Antibody variants against a peptidase inhibitor family I36 protein

The target was a peptidase inhibitor family I36 protein from the Bacillus cereus group: MFYYEGINDYNNFIMRYGVNTFHEHSNGQGSYFTMSSGDSTNYVGDVWNDRVSSVTIAPRTLIILFSDRNFYGETHRVVNYGNSSKFYTLPRDWSDRTTSIETYNLA

The starting antibody Fv, with its heavy and light chains each numbered sequentially, was: VH: QVQLVQSGAEVKKPGASVKVSCKAFGYTFTEWFLHWVRQAPGQGLEWVGWIDPDLGITNYAQKFQGRVTMTRDTSISTAYMELSRLRSDDTAVYYCARAGTTGQALAIWGQGTMVTVSS VL: DIQMTQSPSSVSASVGDRVTIACRASESIRNKLNWYQQRPGKAPQLLIYAADDLQSGVPSRFSGSGSGTDFTLTINSLQPEDFATYYCQQTRNLLLTFGGGTKLEIK

Co-folded model of the target and the binder:
Amino acid sequence: MFYYEGINDYNNFIMRYGVNTFHEHSNGQGSYFTMSSGDSTNYVGDVWNDRVSSVTIAPRTLIILFSDRNFYGETHRVVNYGNSSKFYTLPRDWSDRTTSIETYNLA
Amino acid sequence: QVQLVQSGAEVKKPGASVKVSCKAFGYTFTEWFLHWVRQAPGQGLEWVGWIDPDLGITNYAQKFQGRVTMTRDTSISTAYMELSRLRSDDTAVYYCARAGTTGQALAIWGQGTMVTVSS
Amino acid sequence: DIQMTQSPSSVSASVGDRVTIACRASESIRNKLNWYQQRPGKAPQLLIYAADDLQSGVPSRFSGSGSGTDFTLTINSLQPEDFATYYCQQTRNLLLTFGGGTKLEIK
Repeated sequence: MFYYEGINDYNNFIMRYGVNTFHEHSNGQGSYFTMSSGDSTNYVGDVWNDRVSSVTIAPRTLIILFSDRNFYGETHRVVNYGNSSKFYTLPRDWSDRTTSIETYNLA
Repeated sequence: QVQLVQSGAEVKKPGASVKVSCKAFGYTFTEWFLHWVRQAPGQGLEWVGWIDPDLGITNYAQKFQGRVTMTRDTSISTAYMELSRLRSDDTAVYYCARAGTTGQALAIWGQGTMVTVSS
Repeated sequence: DIQMTQSPSSVSASVGDRVTIACRASESIRNKLNWYQQRPGKAPQLLIYAADDLQSGVPSRFSGSGSGTDFTLTINSLQPEDFATYYCQQTRNLLLTFGGGTKLEIK
């Protein structure tokens, strides 16, 4: 049974998409939300503002974390050049600071 | 102000190499990828590759694999693109460009470096 | 590679006209589509990012629309300084690709 509207879109999702997970706690525990590589958000929302403490980074993905909305403020860059997901605890000065996020597929 | 300043025009013979520099001002050089884009006379824009200046990791368009080398010197906030075994169809303006806070859109461009390859 | 196709390759128009330029991606790029203006002898300049967001300093007569695979740049009430070449470009992944360009000429 098909779960996608089109076979090309499904194949592209499977072969090209990575899923990044943003965790509440520095050990990858707690609540989480996800973004596919290449997605961005100009505000993580009131629930998640200043609450991200660790990230599971999809293969071949660059993530830029921003301290303000709309991609303003200070930045913290996290990158995975490998072919498997990578867990990363944010440094102490970046835990609980993230307000907006950009992600990029490195191809 | 954020700015990219490139080295001057080059004239080369076929088979030679060229190394173009791109000096960054007004931002933390290691925090953003730097892209190289070229444009042959009368033609469109062609992406050559990017460098992560923090780690020196690169990714090149397939067309340039084996002929292009991108490097950087973080102590002087400068990136380099070297193209070897030049041929006449490498004649182009070579730009360095950086993404901004605009979703990796190339918001900041160097002035371009004309490279002419002729016998 | 994600291929970007622009049409038309050139367009002739008069000052005051409304001009529309199309860009199609070979696969969904969501809203990761940028537009550049290039005047003769100059570096490209970013006009629009994320399909429809105007870069700072760009006049409001420029607008972008579309998502997925089909995108449009519209110039309302064409001005003399708008006669240039326009390029679309995707950042769905960082194997960057540009459209072939659309040259806008004086009629």

Every structure and binding outcome described here was predicted by computation, not measured.

The first trial changed heavy isoleucine 57 and light glutamate 27 both to phenylalanine. The isoleucine had rested against target Tyr81, and the glutamate had formed a salt bridge with target Arg16. Predicted association was on par with the starting design, which remained the template, the best design so far. Heavy Phe57 still met target Tyr81, while light Phe27 exchanged the salt bridge for packing against target Phe13 and Tyr17. Gains and losses may have balanced.

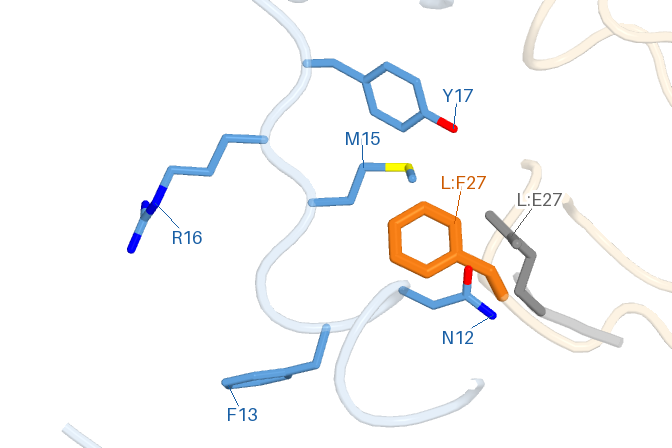
Light glutamate 27 to phenylalanine, with the old side chain gray, the new one orange and target residues, including Phe13, Arg16 and Tyr17, blue. Here and below, any dashes link polar atoms that lie close in one sampled model; only those that persist from model to model count as bonds in the text.

The second trial changed light lysine 32, which hydrogen-bonded to target Ser40, to phenylalanine. Predicted binding worsened, and the lysine stayed. The ring lay against target Gly38 and Tyr104 but could not supply the hydrogen bond, suggesting that polar contact mattered more here than added packing.

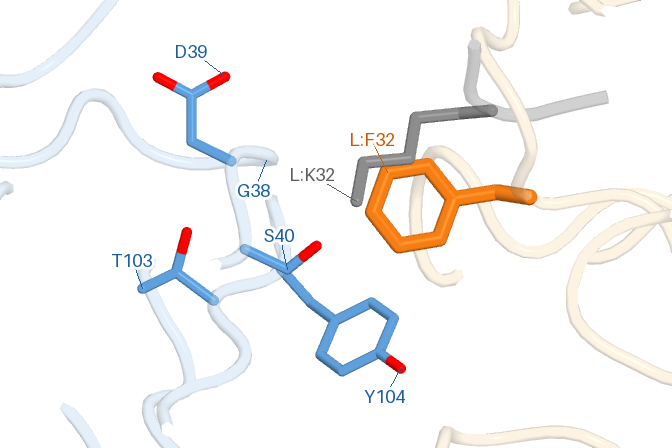
Light lysine 32 to phenylalanine, near target Gly38, Ser40 and Tyr104.

The third trial combined heavy glycine 103 to arginine with heavy glutamine 104 to tryptophan. Their backbones had hydrogen-bonded to target Glu102 and Tyr104, respectively, and the glutamine also leaned on that tyrosine. In the prediction, the pair fell far short of the template and was dropped. No reliable binding arrangement emerged. Bulky side chains may have kept the loop's backbone from reaching the target strand, though neither mutation was tested alone.

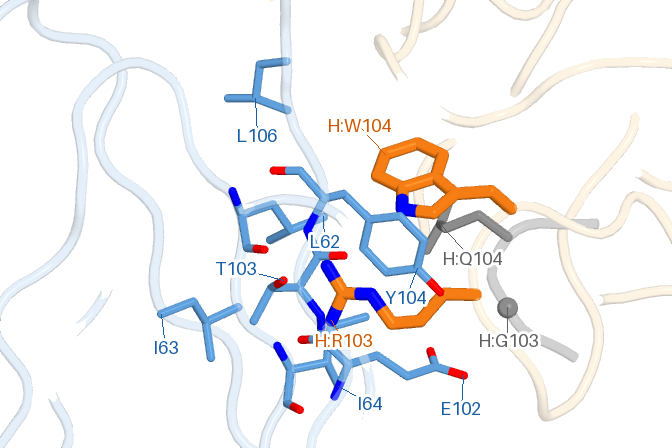
Heavy glycine 103 to arginine and glutamine 104 to tryptophan, overlaid on the template's pose near target Glu102 and Tyr104.

The fourth trial changed heavy aspartate 52 to threonine. The aspartate had made a salt bridge with target Arg77 and both hydrogen-bonded to and packed against target Tyr81. The model suggested that the mutation greatly hindered recognition, so it was not kept. The complex could not be placed with confidence. Plausibly, neutral, branched threonine offered neither the charge nor the shape that this site needed.

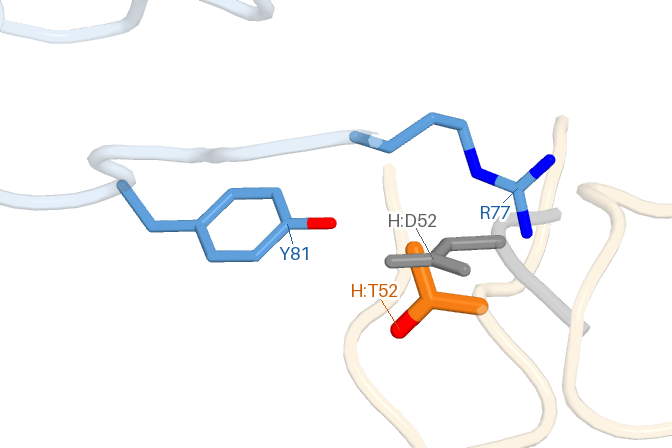
Heavy aspartate 52 to threonine, near target Arg77 and Tyr81.

The fifth trial changed light leucine 94 to phenylalanine. The leucine had nestled against target Tyr104 and Leu106, with a hydrogen bond between its backbone and that of target Asn105. Predicted association was disfavored relative to the template, which stood. Phenylalanine preserved those interactions and also reached target Leu62, so the contacts did not readily explain the decline.

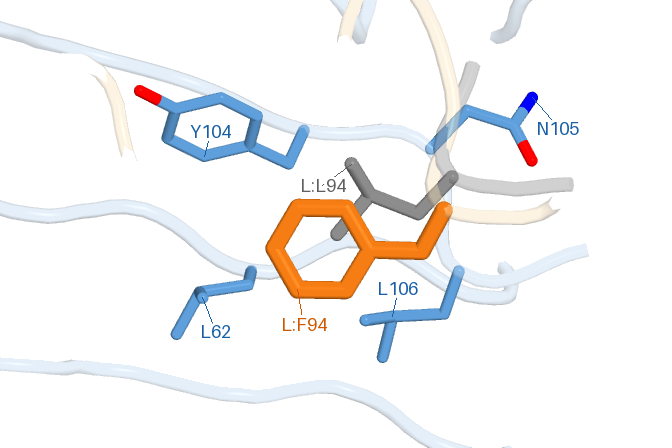
Light leucine 94 to phenylalanine, near target Leu62, Tyr104 and Leu106.

The sixth trial changed the same light leucine 94, beside target Tyr104, Asn105 and Leu106, to isoleucine. Computed binding worsened sharply, and leucine was retained. The variant had no dependable pose. Isoleucine matches leucine in size but branches closer to the backbone, which may have disturbed the pairing with target Asn105.

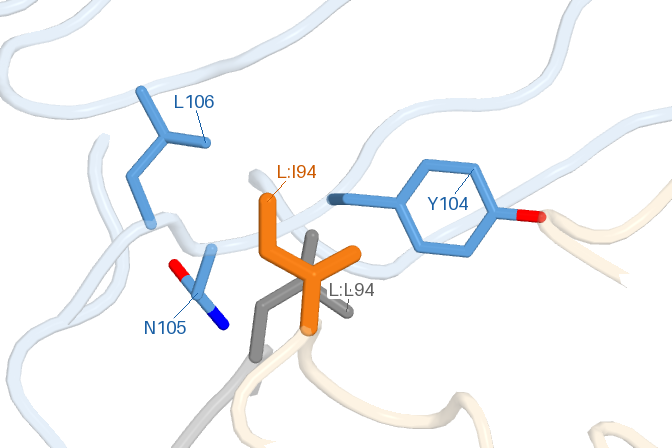
Light leucine 94 to isoleucine, near target Tyr104, Asn105 and Leu106.

The seventh trial changed light arginine 92 to tryptophan. The arginine had lain against target Tyr17 and hydrogen-bonded to the backbone of target Ser37. The variant was predicted to outperform the template and replaced it. Light Trp92 packed against target Gly38, and its backbone hydrogen-bonded to both the backbone and side chain of target Asn105. Elsewhere, light Lys32 gained a bond to the backbone of target Thr103, and the backbone of heavy Thr30 gained one to target Arg77. The ring may have seated its loop better along the target strand.

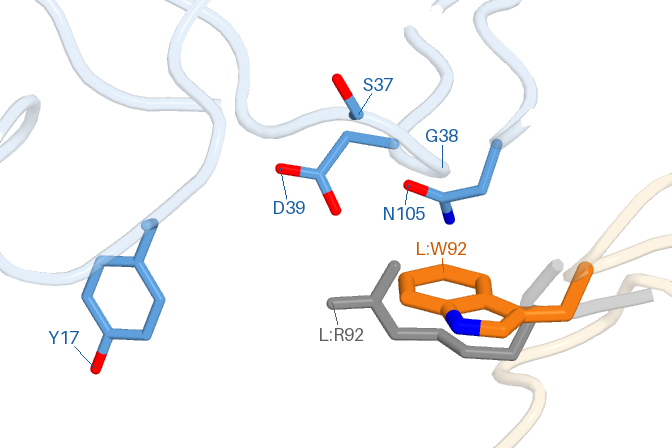
Light arginine 92 to tryptophan, near target Tyr17, Gly38 and Asn105.

The eighth trial paired heavy threonine 102 to serine with light asparagine 93 to isoleucine. The threonine had only grazed target Phe66, Phe71, Glu102 and Tyr104, while the asparagine touched target Ala107. The model suggested enhanced recognition, and both mutations entered the template. Serine hydrogen-bonded to target Glu102, and isoleucine offered target Ala107 a nonpolar neighbor. Either or both could have accounted for the gain.

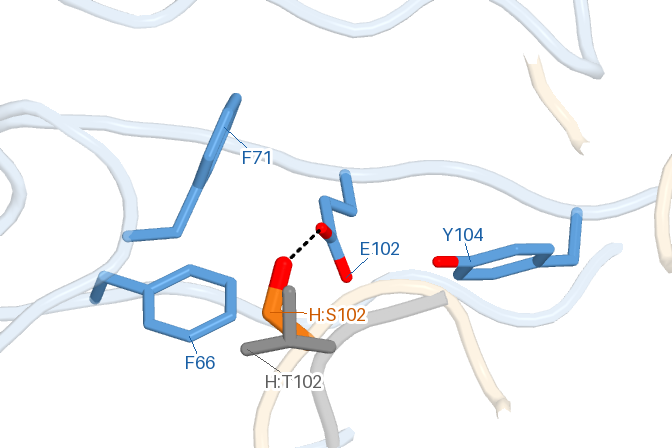
Heavy threonine 102 to serine, near target Phe66, Phe71, Glu102 and Tyr104.

The ninth trial changed heavy serine 102 to aspartate and light isoleucine 93 to alanine, replacing those partners of target Glu102 and Ala107. Predicted association was strongly disfavored, and the template was unchanged. No trustworthy complex was obtained. Aspartate might have repelled the target glutamate, and alanine offered less packing surface, but their effects could not be separated.

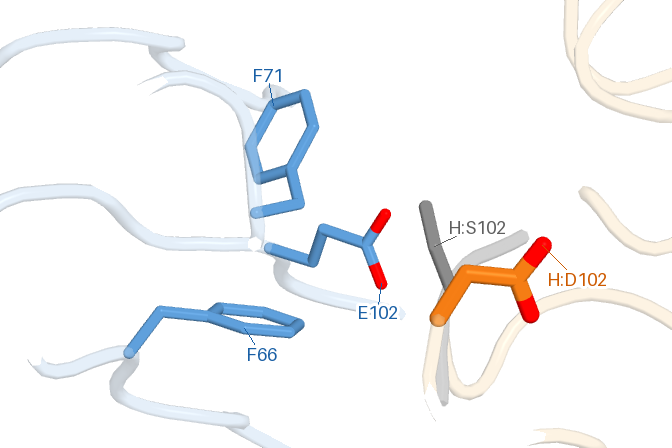
Heavy serine 102 to aspartate, overlaid on the template's pose near target Phe66, Phe71 and Glu102.

The tenth trial changed heavy threonine 30, whose backbone hydrogen-bonded to target Arg77, to aspartate. Predicted binding held, and the template kept threonine. The bond persisted and no salt bridge appeared. A contact made through the backbone probably depended little on which of these side chains was present.

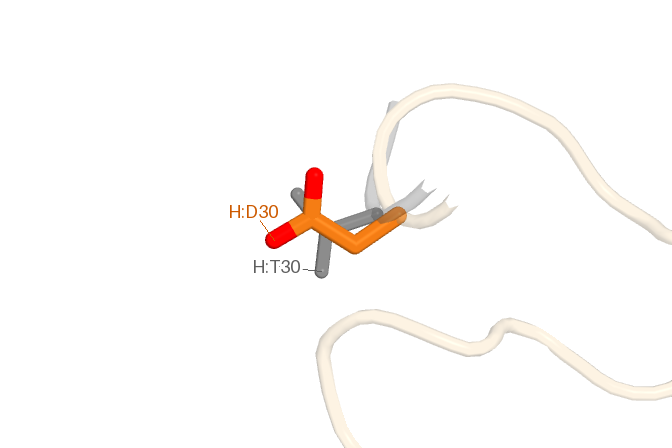
Heavy threonine 30 to aspartate, with no target residue close enough to be drawn.

The eleventh trial combined light lysine 32 to tyrosine with light leucine 94 to isoleucine. The lysine by then hydrogen-bonded to the backbones of target Gly38 and Thr103 and rested on target Tyr104; the leucine still met target Tyr104, Asn105 and Leu106. The pair was computed to underperform the template by a wide margin and was discarded. Its placement on the target was uncertain. The isoleucine alone had been very costly in an earlier template, so the tyrosine's share was unknown.

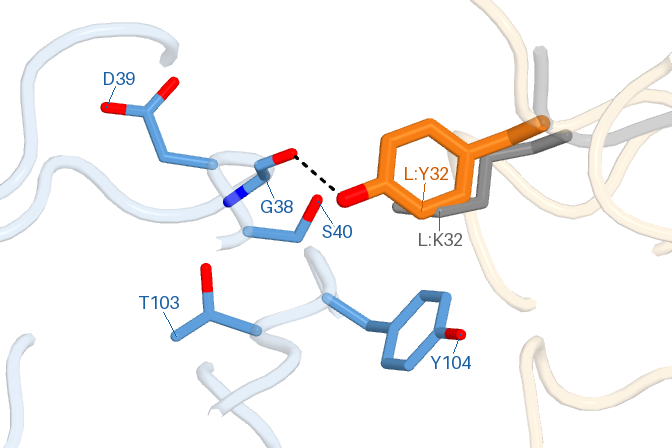
Light lysine 32 to tyrosine, near target Gly38, Thr103 and Tyr104.

The twelfth trial changed light lysine 32 to phenylalanine and light isoleucine 93 back to asparagine. The lysine had engaged target Gly38, Thr103 and Tyr104, and the isoleucine target Ala107. The model suggested much poorer recognition, and neither mutation was kept. Phenylalanine retained the packing on target Tyr104 without the hydrogen bonds, and asparagine merely brushed target Asn105. Light Trp92 also lost its bond to that residue's side chain, and light Leu94 lost touch with target Leu106. Together the mutations appeared to loosen the light chain's fit.

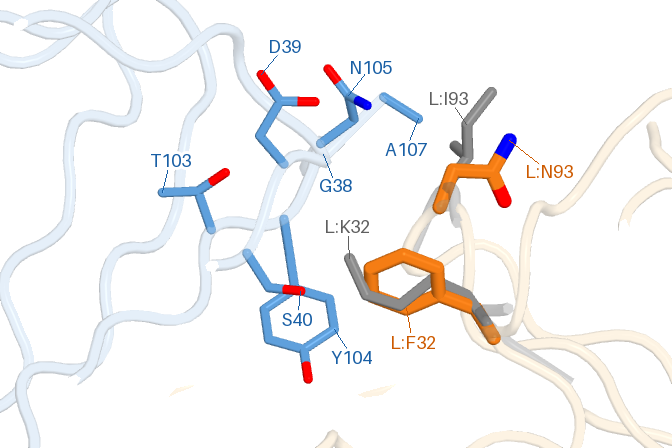
Light lysine 32 to phenylalanine and isoleucine 93 to asparagine, near target Gly38, Tyr104, Asn105 and Ala107.

The thirteenth trial changed heavy aspartate 52, still engaged with target Arg77 and Tyr81, to tyrosine. Predicted association was less favorable than for the template, which was retained. The ring packed against target Val79, and nearby heavy aromatic residues gained contacts, but the salt bridge and the hydrogen bond to target Tyr81 were gone. Extra packing apparently could not repay those losses.

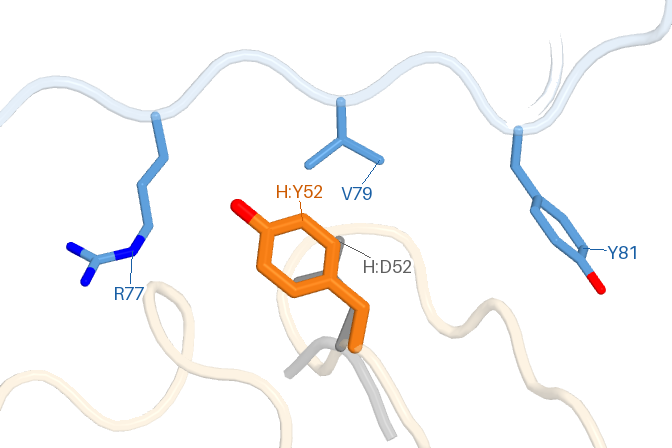
Heavy aspartate 52 to tyrosine, near target Arg77, Val79 and Tyr81.

The fourteenth trial changed heavy threonine 101, in only faint contact with target Phe66 and Glu102, to glutamine. Predicted binding improved, and this variant became the template. Glutamine lay against target Phe66 and hydrogen-bonded to the backbones of target Phe71 and Gly73. Its greater length probably carried a polar group to a loop that threonine could not reach.

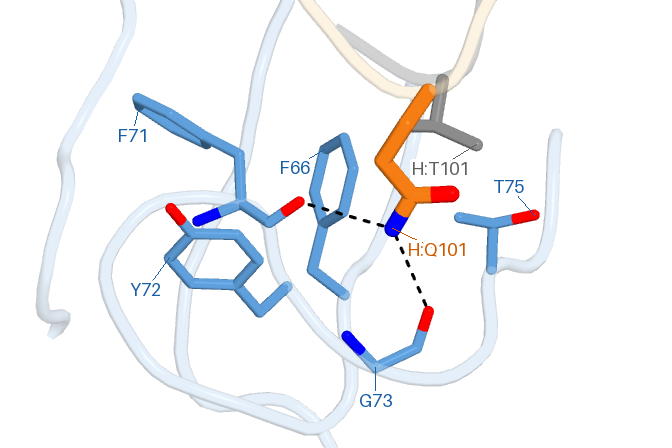
Heavy threonine 101 to glutamine, near target Phe66, Phe71 and Gly73.

The fifteenth trial changed light lysine 32 to proline. In this template the lysine hydrogen-bonded to target Ser40 and the backbones of target Gly38 and Thr103, while lying along target Tyr104. The variant ranked far below the template in the prediction and was set aside. Proline made no lasting contact with the target. It lacked lysine's reach and hydrogen-bond donors, and its rigid ring may also have distorted the loop.

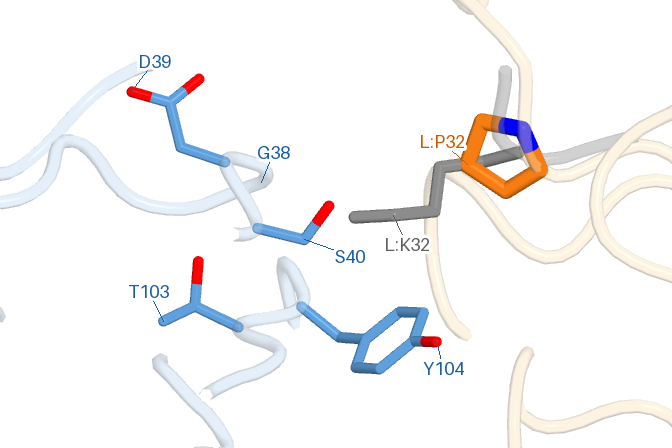
Light lysine 32 to proline, near target Gly38, Ser40, Thr103 and Tyr104.

The sixteenth trial changed heavy aspartate 52, the partner of target Arg77 and Tyr81, to asparagine. The model suggested that this hindered recognition, so aspartate remained. Asparagine kept the hydrogen bond and packing with target Tyr81 but lost the salt bridge, and heavy Phe33 and Leu55 ceased to pack against that tyrosine. Because asparagine has nearly the shape of aspartate, the missing charge was the likely cause.

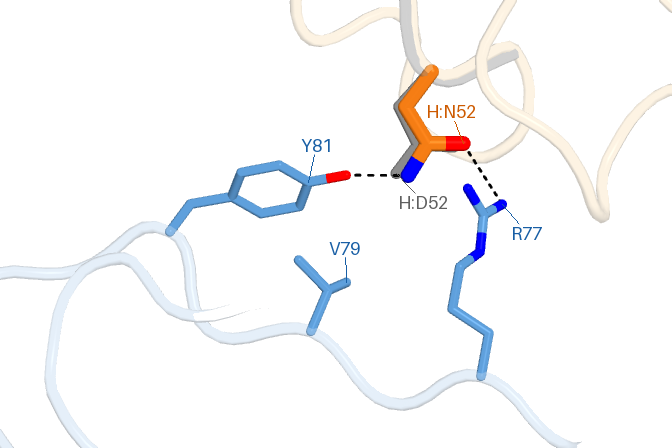
Heavy aspartate 52 to asparagine, near target Arg77, Val79 and Tyr81.

The seventeenth trial changed light arginine 30, which formed a salt bridge with target Asp39, to serine. The variant roughly matched the template in predicted binding and did not replace it. Serine found no steady partner, while heavy Gln104 gained packing against target Leu62. This salt bridge may have contributed little, or the new contact may have offset its loss.

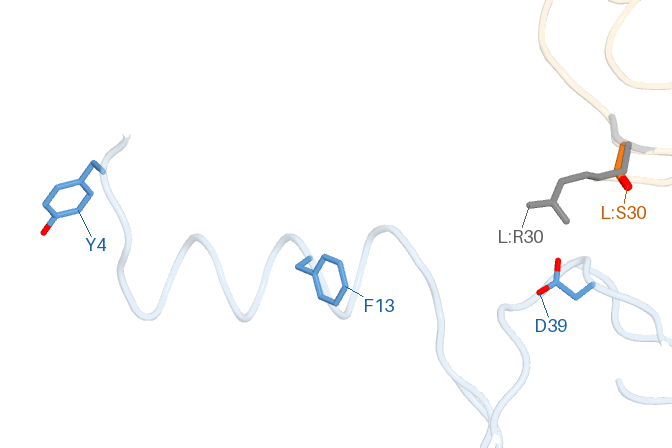
Light arginine 30 to serine, near target Tyr4, Phe13 and Asp39.

The best design overall came from the fourteenth trial and was predicted to bind far better than the start. It carried light arginine 92 to tryptophan, light asparagine 93 to isoleucine, heavy threonine 101 to glutamine and heavy threonine 102 to serine, and its interface was modelled with confidence.

Its sequence was: VH: QVQLVQSGAEVKKPGASVKVSCKAFGYTFTEWFLHWVRQAPGQGLEWVGWIDPDLGITNYAQKFQGRVTMTRDTSISTAYMELSRLRSDDTAVYYCARAGQSGQALAIWGQGTMVTVSS VL: DIQMTQSPSSVSASVGDRVTIACRASESIRNKLNWYQQRPGKAPQLLIYAADDLQSGVPSRFSGSGSGTDFTLTINSLQPEDFATYYCQQTWILLLTFGGGTKLEIK

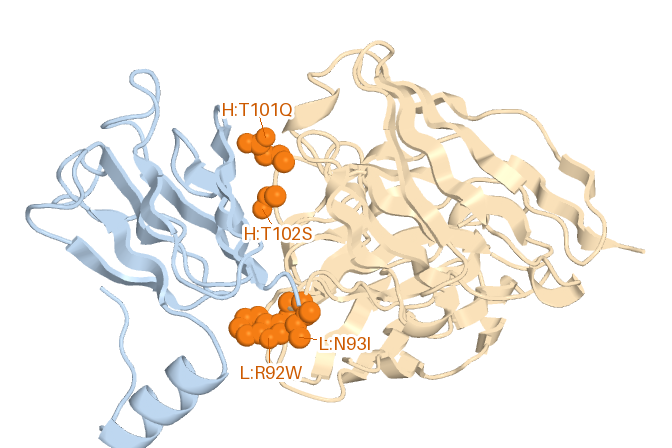
The whole final complex, with the target pale blue, the binder pale orange and the side chains that differ from the start as orange spheres.

The predictions favored a binder that followed the target stretch from Glu102 to Ala107 closely, with backbone hydrogen bonds from heavy Gly103 and Gln104 and from light Trp92 and Leu94. In the light chain they preferred a large aromatic at 92, leucine's particular shape at 94, and lysine at 32, long enough to lie on target Tyr104 while donating hydrogen bonds. In the heavy chain they preferred a small acid at 52, facing target Arg77 amid nonpolar residues gathered around target Tyr81, and a long polar side chain at 101 to reach the target loop at Phe71 and Gly73. A small hydroxyl side chain at heavy 102 and a nonpolar one at light 93 were favored as a pair.

The predictions argued against removing the charge at heavy 52, putting phenylalanine or proline at light 32, and enlarging light 94 or moving its branch point. They also disfavored bulk at heavy 103 and 104 together, and an acid at heavy 102 combined with alanine at light 93. Heavy 30 and 57 and light 27 and 30 tolerated the mutations tried. Overall, modelled binding benefited when hydrogen bonds and packing were added together, and it suffered when the polar contacts of heavy Asp52 or light Lys32 were traded for an aromatic ring.